Engineer: How does a small helical binder grip a surface where oily and aromatic side chains sit among charged ones? The target is a DUF6508 domain-containing protein from Neobacillus.

The target sequence is MNYKKQIDYIPYFANDKTEFCKWISGYPNYDDRLGDFINSIYETDLLKKDYLDDINGKITDKDIIKAIPTSNFELLKSILTYYVRQERFCDGIWAMAAKEKVFLKILYRLREIVGQ

The starting binder is SEERRERYRRRWKRWIRRIREAEERGNDEEVERLLRELLRVVLEEVREDGEEFRRDFLELLFFLRIIMAELGVRLEEWDEIWRELQ

Predicted complex (target, then binder):
Amino acid sequence: MNYKKQIDYIPYFANDKTEFCKWISGYPNYDDRLGDFINSIYETDLLKKDYLDDINGKITDKDIIKAIPTSNFELLKSILTYYVRQERFCDGIWAMAAKEKVFLKILYRLREIVGQ
Amino acid sequence: SEERRERYRRRWKRWIRRIREAEERGNDEEVERLLRELLRVVLEEVREDGEEFRRDFLELLFFLRIIMAELGVRLEEWDEIWRELQ
């Protein structure tokens, strides 16, 4: 299990000056590296089909985000999957997850779990 | 079918854009009205296709629950859809 490619995005998500998305005519024009990060996730085993089962008891985004620092590996994968897949319903979810440091928190926890 | 799944997603995305736009205007009454209308449409879709697209409907319900929580509302239509999917 080698997640170095994903974990190496930590400096990218930690940079407060990064513009993750430009909104053009109501549509998100994502920074290329954010798109690359999302695509890299699809190349791994980090996405869970049954992710909703693991997060069913969490009512709000705040509840989900609060759980990240102490998540075990399976819950962390489900939280990541939730944010990756919600773009299908609303443009801009990935940019929000980047800006609000959700992806950063996920990657910090992933690094702790896998010792990389 | 995959074509029908994509048609559902496009319809939901258009509704959710309208809801987000009302949110940006600070019009909580319009957000709630639009959300109820969407939920009623989704209930009919679930009654027709709920077994085939169960995962897609569950994902949508989780997303909409976040919007409801931000408003501080609980909509009976959401619970009805949830029961239909059980």
């Amino acid at each position: 299990m080698n997640y170095k490619k994903q974990i190496d995005y930590i400096p990218y998500f930690a940079n407060d000056k990064t513009e993750f998305c430009k909104w053009i005519s109501g549509y998100p024009n994502y920074d290329d590296r954010l798109g690359d990060f999302i695509n890299s996730i699809y190349e791994t085993d980090l996405l869970k089909k049954d992710y909703l089962d693991d997060i069913n008891g969490k009512i709000t985004d705040k509840d989900i985000i609060k759980a990240i620092p102490t998540s075990n590996f399976e819950l962390l994968k489900s939280i990541l999957t939730y944010y990756v897949r919600q773009e299908r319903f609303c443009d801009g979810i990935w940019a929000m997850a980047a800006k609000e440091k959700v992806f950063l928190k996920i990657l910090y926890r992933l690094r702790e779990i896998v010792g990389q | 079918s995959e074509e029908r799944r994509e048609r559902y997603r496009r319809r939901w995305k258009r509704w959710i854009r309208r809801i987000r736009e009302a949110e940006e205007r600070g019009n909580d009454e319009e957000v709630e009205r639009l959300l109820r209308e969407l939920l009623r449409v989704v209930l009919e879709e679930v009654r027709e296709d709920g077994e085939e697209f169960r995962r897609d409907f569950l994902e949508l319900l989780f997303f909409l629950r976040i919007i409801m929580a931000e408003l501080g509302v609980r909509l009976e239509e959401w619970d009805e859809i949830w029961r239909e999917l059980q």

Analyst: It has to cover the greasy parts without stranding charges. Its first two helices face a mostly helical site, including target F89 and L52. All structures and binding changes here are computed, not measured.

Engineer: Binder L58 only grazes target L52. Which way does affinity move with L58E?

Analyst: Upward, in the prediction, so this becomes the incumbent, the design to beat. E58 still just grazes L52, while binder R55 now lies against target K49. Glutamate may offset those positive charges, though the contacts don't establish that.

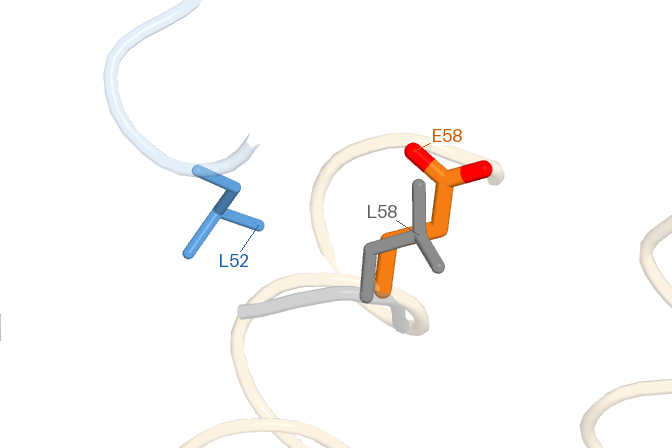
L58E beside target L52, with the old side chain gray, the new one orange and target residues blue. These views use one predicted model apiece and draw its polar contacts as dashes; only those that persist from model to model count as bonds in the text.

Engineer: Evaluate R9K/R17E/I66Y. R9 rests on target R88, R17 brushes target G26, and I66 meets target T60 and Y82.

Analyst: Predicted affinity decreases sharply, and no reliable complex emerges. Tyrosine may be too bulky at 66, but the charge reversal at 17 could also matter.

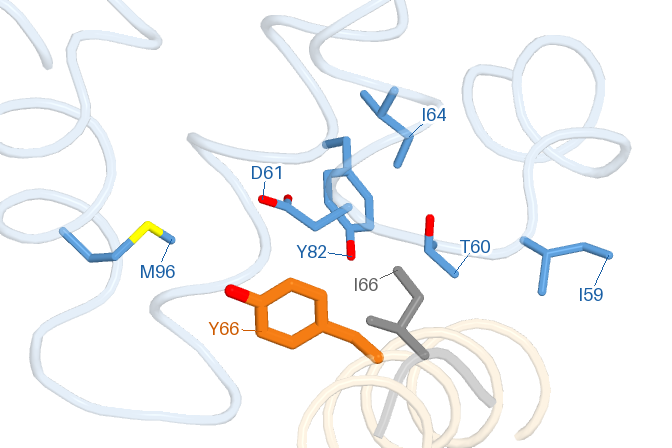
I66Y near target I59, T60 and Y82.

Engineer: Predict the shift with R55Y/E59F/E70Y. R55 hydrogen-bonds to the target K49 backbone, and E70 sits near target D61. E59 hydrogen-bonds to target Y51, pairs with R85 and touches L52 and F89.

Analyst: Downward; affinity likely drops a long way. The binder's placement becomes uncertain. Phenylalanine cannot make E59's polar bonds, which is one plausible cause.

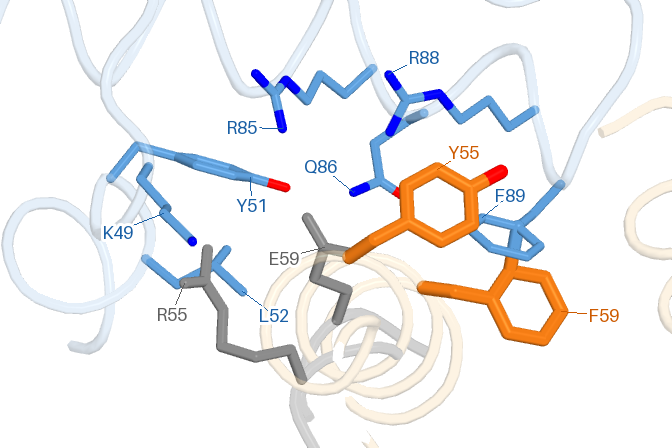
E59F and R55Y near target K49, Y51 and R85.

Engineer: Where does E59P, at that same glutamate, take affinity?

Analyst: Steeply downward, as modelled, again without a dependable pose. Proline removes the carboxylate and tends to break helices, so either effect could be responsible.

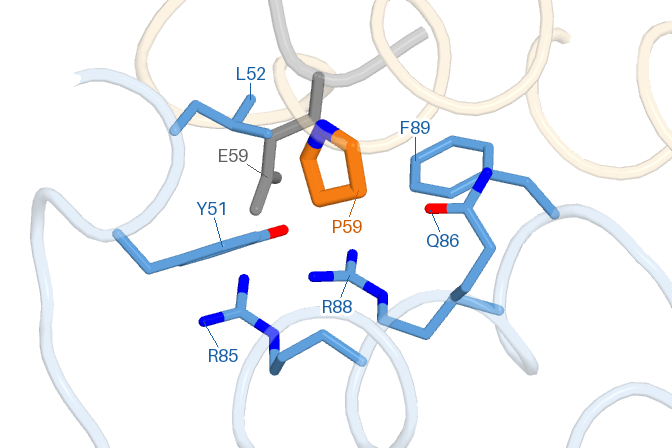
E59P near target Y51, R85 and R88.

Engineer: Evaluate R55Q/L60I/L71N. R55 bonds to the backbone of target K49, L60 touches target F89, and L71 has no lasting target contact.

Analyst: Predicted affinity increases, and the incumbent takes all three. Q55 keeps the backbone bond without putting a positive charge beside lysine, which may help. I60 still touches F89, and N71 stays off the target. Binder W78 and W82 also reach target N56, so credit cannot be assigned.

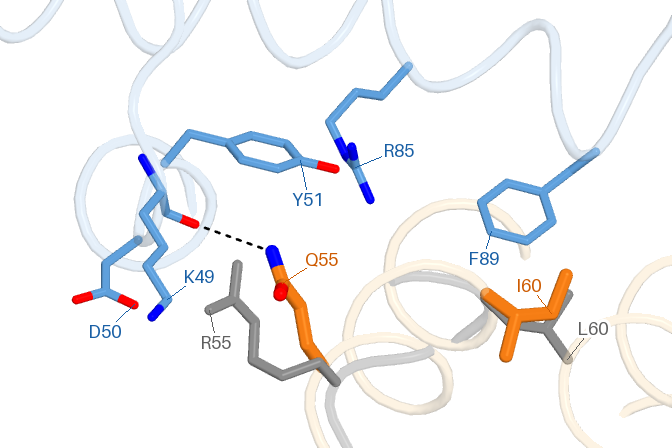
R55Q and L60I near target K49 and F89.

Engineer: Predict the shift with R9Q/I66W/A69L. R9 lies against target R88 and F89, I66 against target I59 and T60, and A69 against that same I59.

Analyst: Downward; affinity likely falls heavily. Q9 hardly reaches R88, W66 trades I59 for target D61, and L69 stays on I59. Binder R65 loses its bond to the target K58 backbone, so the added bulk may displace the helix from this loop.

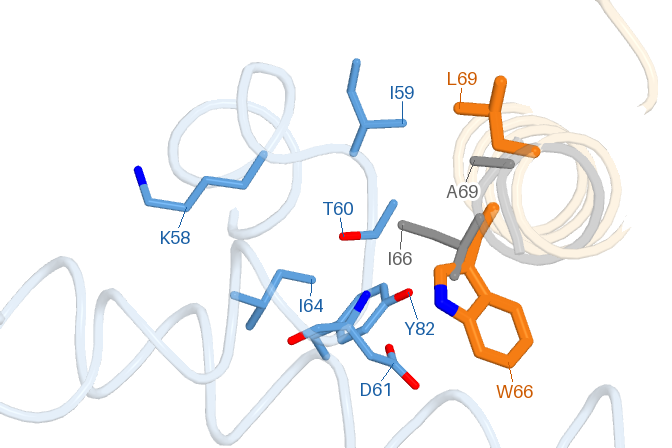
I66W and A69L near target I59, T60 and D61.

Engineer: Binder F63 nestles among target Q86, F89, C90 and I93. Which way does affinity move with F63E?

Analyst: Far downward, by prediction, with no convincing bound arrangement. Burying a carboxylate in this largely nonpolar patch is probably costly.

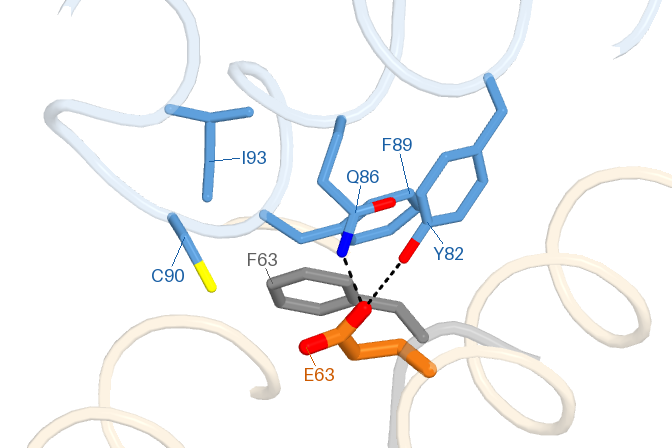
F63E near target Q86, F89, C90 and I93.

Engineer: Evaluate F62L. F62 contacts target L52, I55, N56 and Y82.

Analyst: Computed affinity decreases greatly. L62 keeps only I55, and binder R65 loses its backbone bonds to target N56 and K58. Leucine is hydrophobic too, but seems too small to span the site.

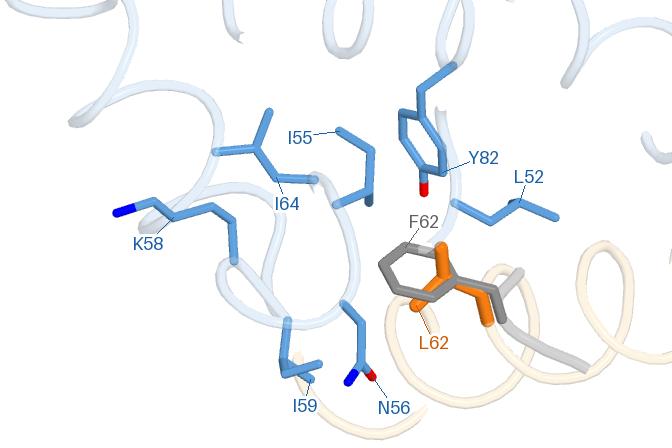
F62L near target L52, I55, N56 and Y82.

Engineer: Predict the shift with R17Q/E59H/R65Q. R17 touches target Y27, and R65 makes those backbone bonds. E59 bonds to target Y51 and now pairs with both R85 and R88.

Analyst: Downward; affinity likely drops severely, and the pose is unresolved. Histidine is a poor partner for arginines, though the other substitutions may contribute.

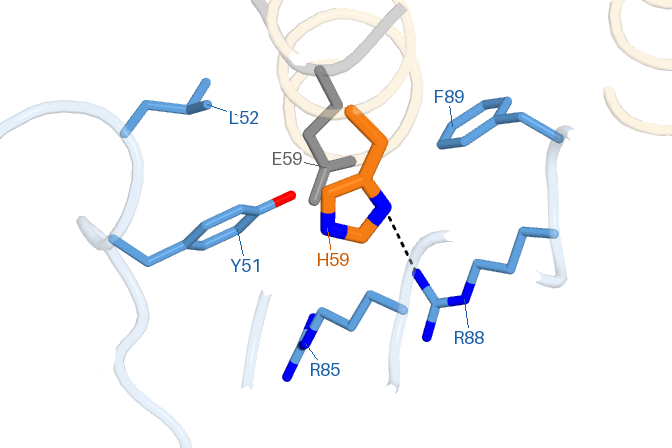
E59H near target Y51, R85 and R88.

Engineer: Where does E59D/I60W/R65H take affinity? E59 and R65 start with the same partners, and I60 touches target F89.

Analyst: A long way downward, in the model. D59 retains target Y51 and R88 but loses R85. W60 stays on F89, while H65 holds no stable contact. Reach may matter at 59 and 65, but this step doesn't separate the causes.

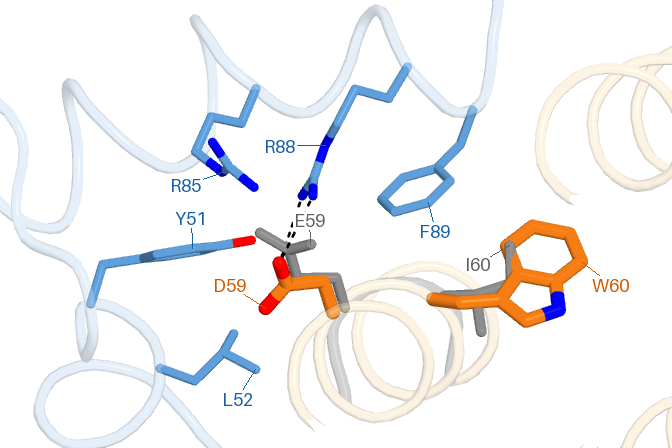
E59D and I60W near target Y51, R85, R88 and F89.

Engineer: Evaluate F63K, back at the ring among target Q86, F89, C90 and I93.

Analyst: Predicted affinity decreases, though less than with glutamate. K63 hydrogen-bonds to Q86 but gives up the other three. One polar bond apparently cannot replace the ring's nonpolar contact.

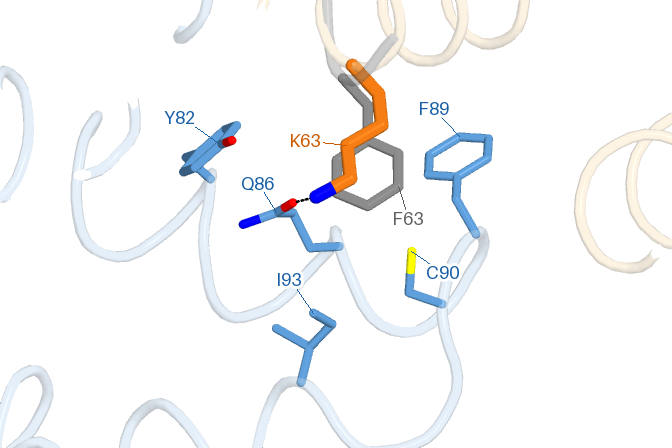
F63K near target Q86, F89, C90 and I93.

Engineer: Predict the shift with K13P/E58D/F63Y. K13 touches target F89 and pairs with D91, E58 skims target L52, and F63 fills its usual patch.

Analyst: Downward; affinity likely drops steeply. P13 keeps F89 but loses the salt bridge, D58 still skims L52, and Y63 loses target I93. Proline may also distort the first helix, so tyrosine cannot be singled out.

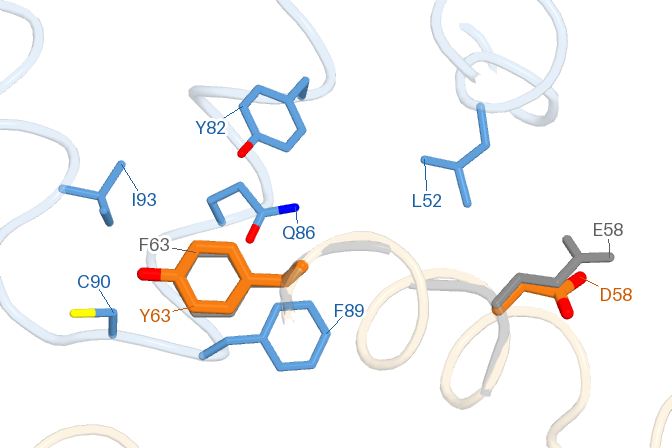
F63Y and E58D near target L52, F89 and I93.

Engineer: Binder R20 leans on target C90. Which way does affinity move with R20W?

Analyst: Downward, as computed. W20 leaves C90 and only brushes target D91, while several contacts elsewhere slip. The rigid ring may fit this edge less well than a flexible arginine.

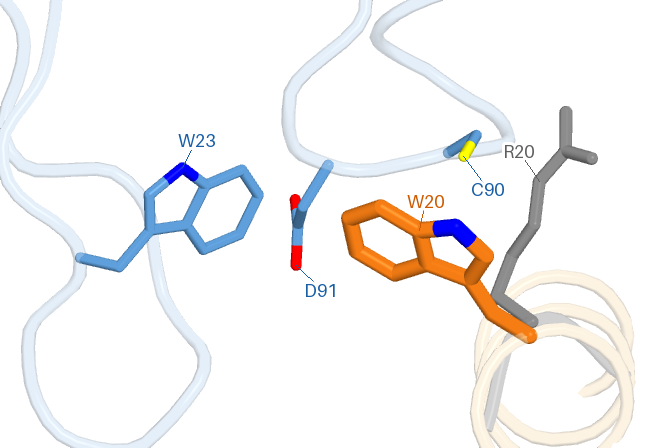
R20W near target W23, C90 and D91.

Engineer: Evaluate F62L/F63L/R65K. The rings occupy the target patches around L52 and F89, and R65 bonds to the backbone of target N56 and K58.

Analyst: Modelled affinity decreases sharply. K65 preserves both bonds, but L62 misses target Y82, and L63 misses target C90 and I93. F62L alone carries a large predicted penalty and could account for this.

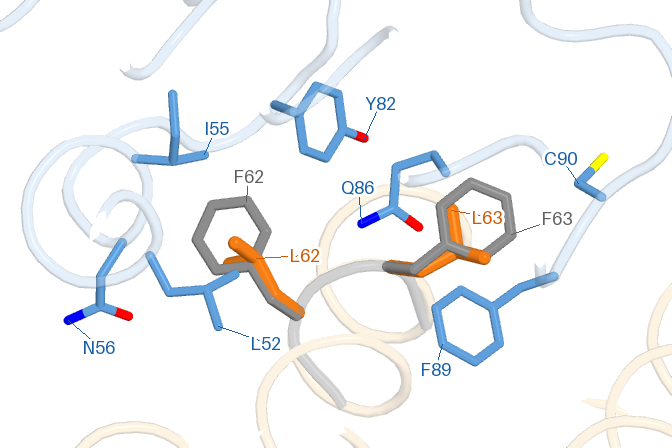
F62L and F63L near target L52, Y82, F89 and C90.

Engineer: Predict the shift with R9L/W15Y/W78L. R9 touches target R88 and F89, W15 has no regular target contact, and W78 hydrogen-bonds to target N56.

Analyst: Upward; affinity likely rises, and all three join the incumbent. L9 keeps F89 without pressing a like charge against R88, a plausible but unisolated benefit. Binder I16 regains F89. Y15 and L78 sit clear of the target, and binder W82 lets go too, suggesting the third helix's contacts are dispensable.

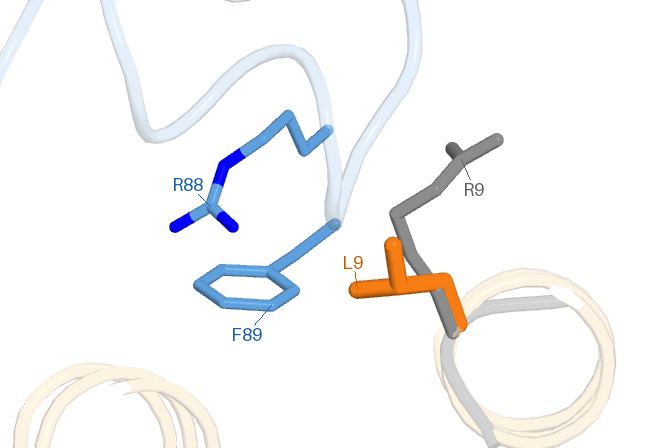
R9L near target R88 and F89.

Engineer: Where does V41A/L64I/A69V take affinity? Of these, only A69 consistently touches the target, at I59.

Analyst: Nowhere; the prediction stays about level, and the incumbent stands. V69 moves to target T60, while A41 and I64 remain out of contact. These modest nonpolar swaps seem tolerated together.

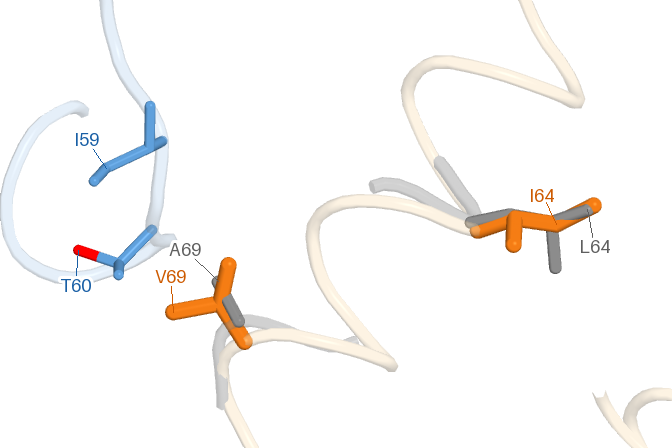
A69V and L64I near target I59 and T60.

Engineer: Evaluate A69V alone, replacing that alanine against target I59.

Analyst: No discernible effect on predicted affinity, so it is not kept. V69 only skirts target I59 and T60, and probably buries little extra surface.

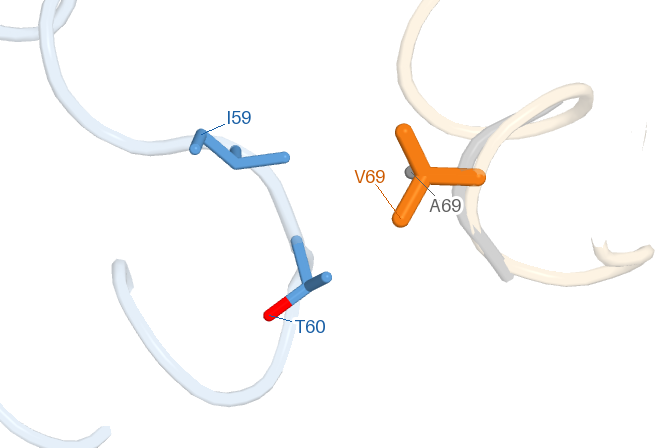
A69V beside target I59 and T60.

Engineer: Predict the shift with R17K/F57L/A69V. R17 now hydrogen-bonds to target Y27, F57 stays off the target, and A69 touches target I59.

Analyst: Downward; affinity likely drops. K17 loses the bond and just grazes target G26, L57 remains out of contact, and V69 meets target I59 and T60. Since A69V alone looks neutral, the lost bond or altered internal packing at 57 is the likelier cause.

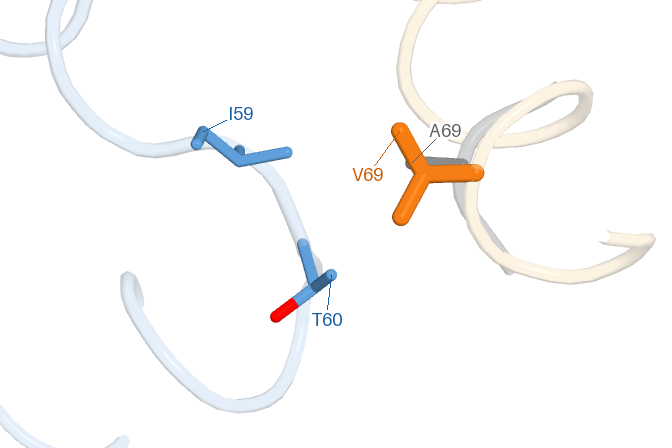
A69V near target I59 and T60.

Engineer: Which design comes out best, and what does this target want?

Analyst: The one carrying L58E, R55Q/L60I/L71N and R9L/W15Y/W78L, which is predicted to bind far better than the start.

Its sequence is SEERRERYLRRWKRYIRRIREAEERGNDEEVERLLRELLRVVLEEVREDGEEFRQDFEEILFFLRIIMAENGVRLEELDEIWRELQ

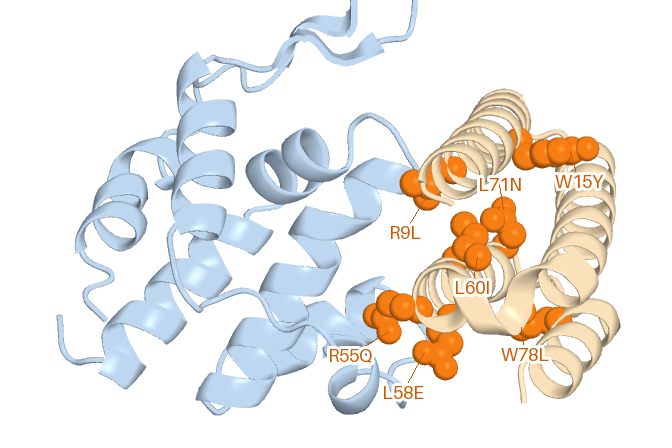
The final complex, with the target pale blue, the binder pale orange and side chains that differ from the start as orange spheres.

Analyst: The predictions favor phenylalanines at binder 62 and 63, the first spanning target L52, I55 and Y82, the second covering target F89, C90 and I93. Beside them they favor glutamate at 59, reaching target Y51, R85 and R88, although only proline is tried there alone. Binder L9, W12, I16 and I60 add nonpolar cover around target F89.

At the rim, the favored design uses binder K13 and D56 for salt bridges, and R17, Q55 and R65 for hydrogen bonds. Grouped substitutions tentatively support uncharged residues at binder 9 and 55, opposite target R88 and K49, while E58 helps for less obvious reasons. The predictions argue against leucine at 62, charge at 63, tryptophan at 20 and proline in the contact helices, and less certainly against large rings at 66.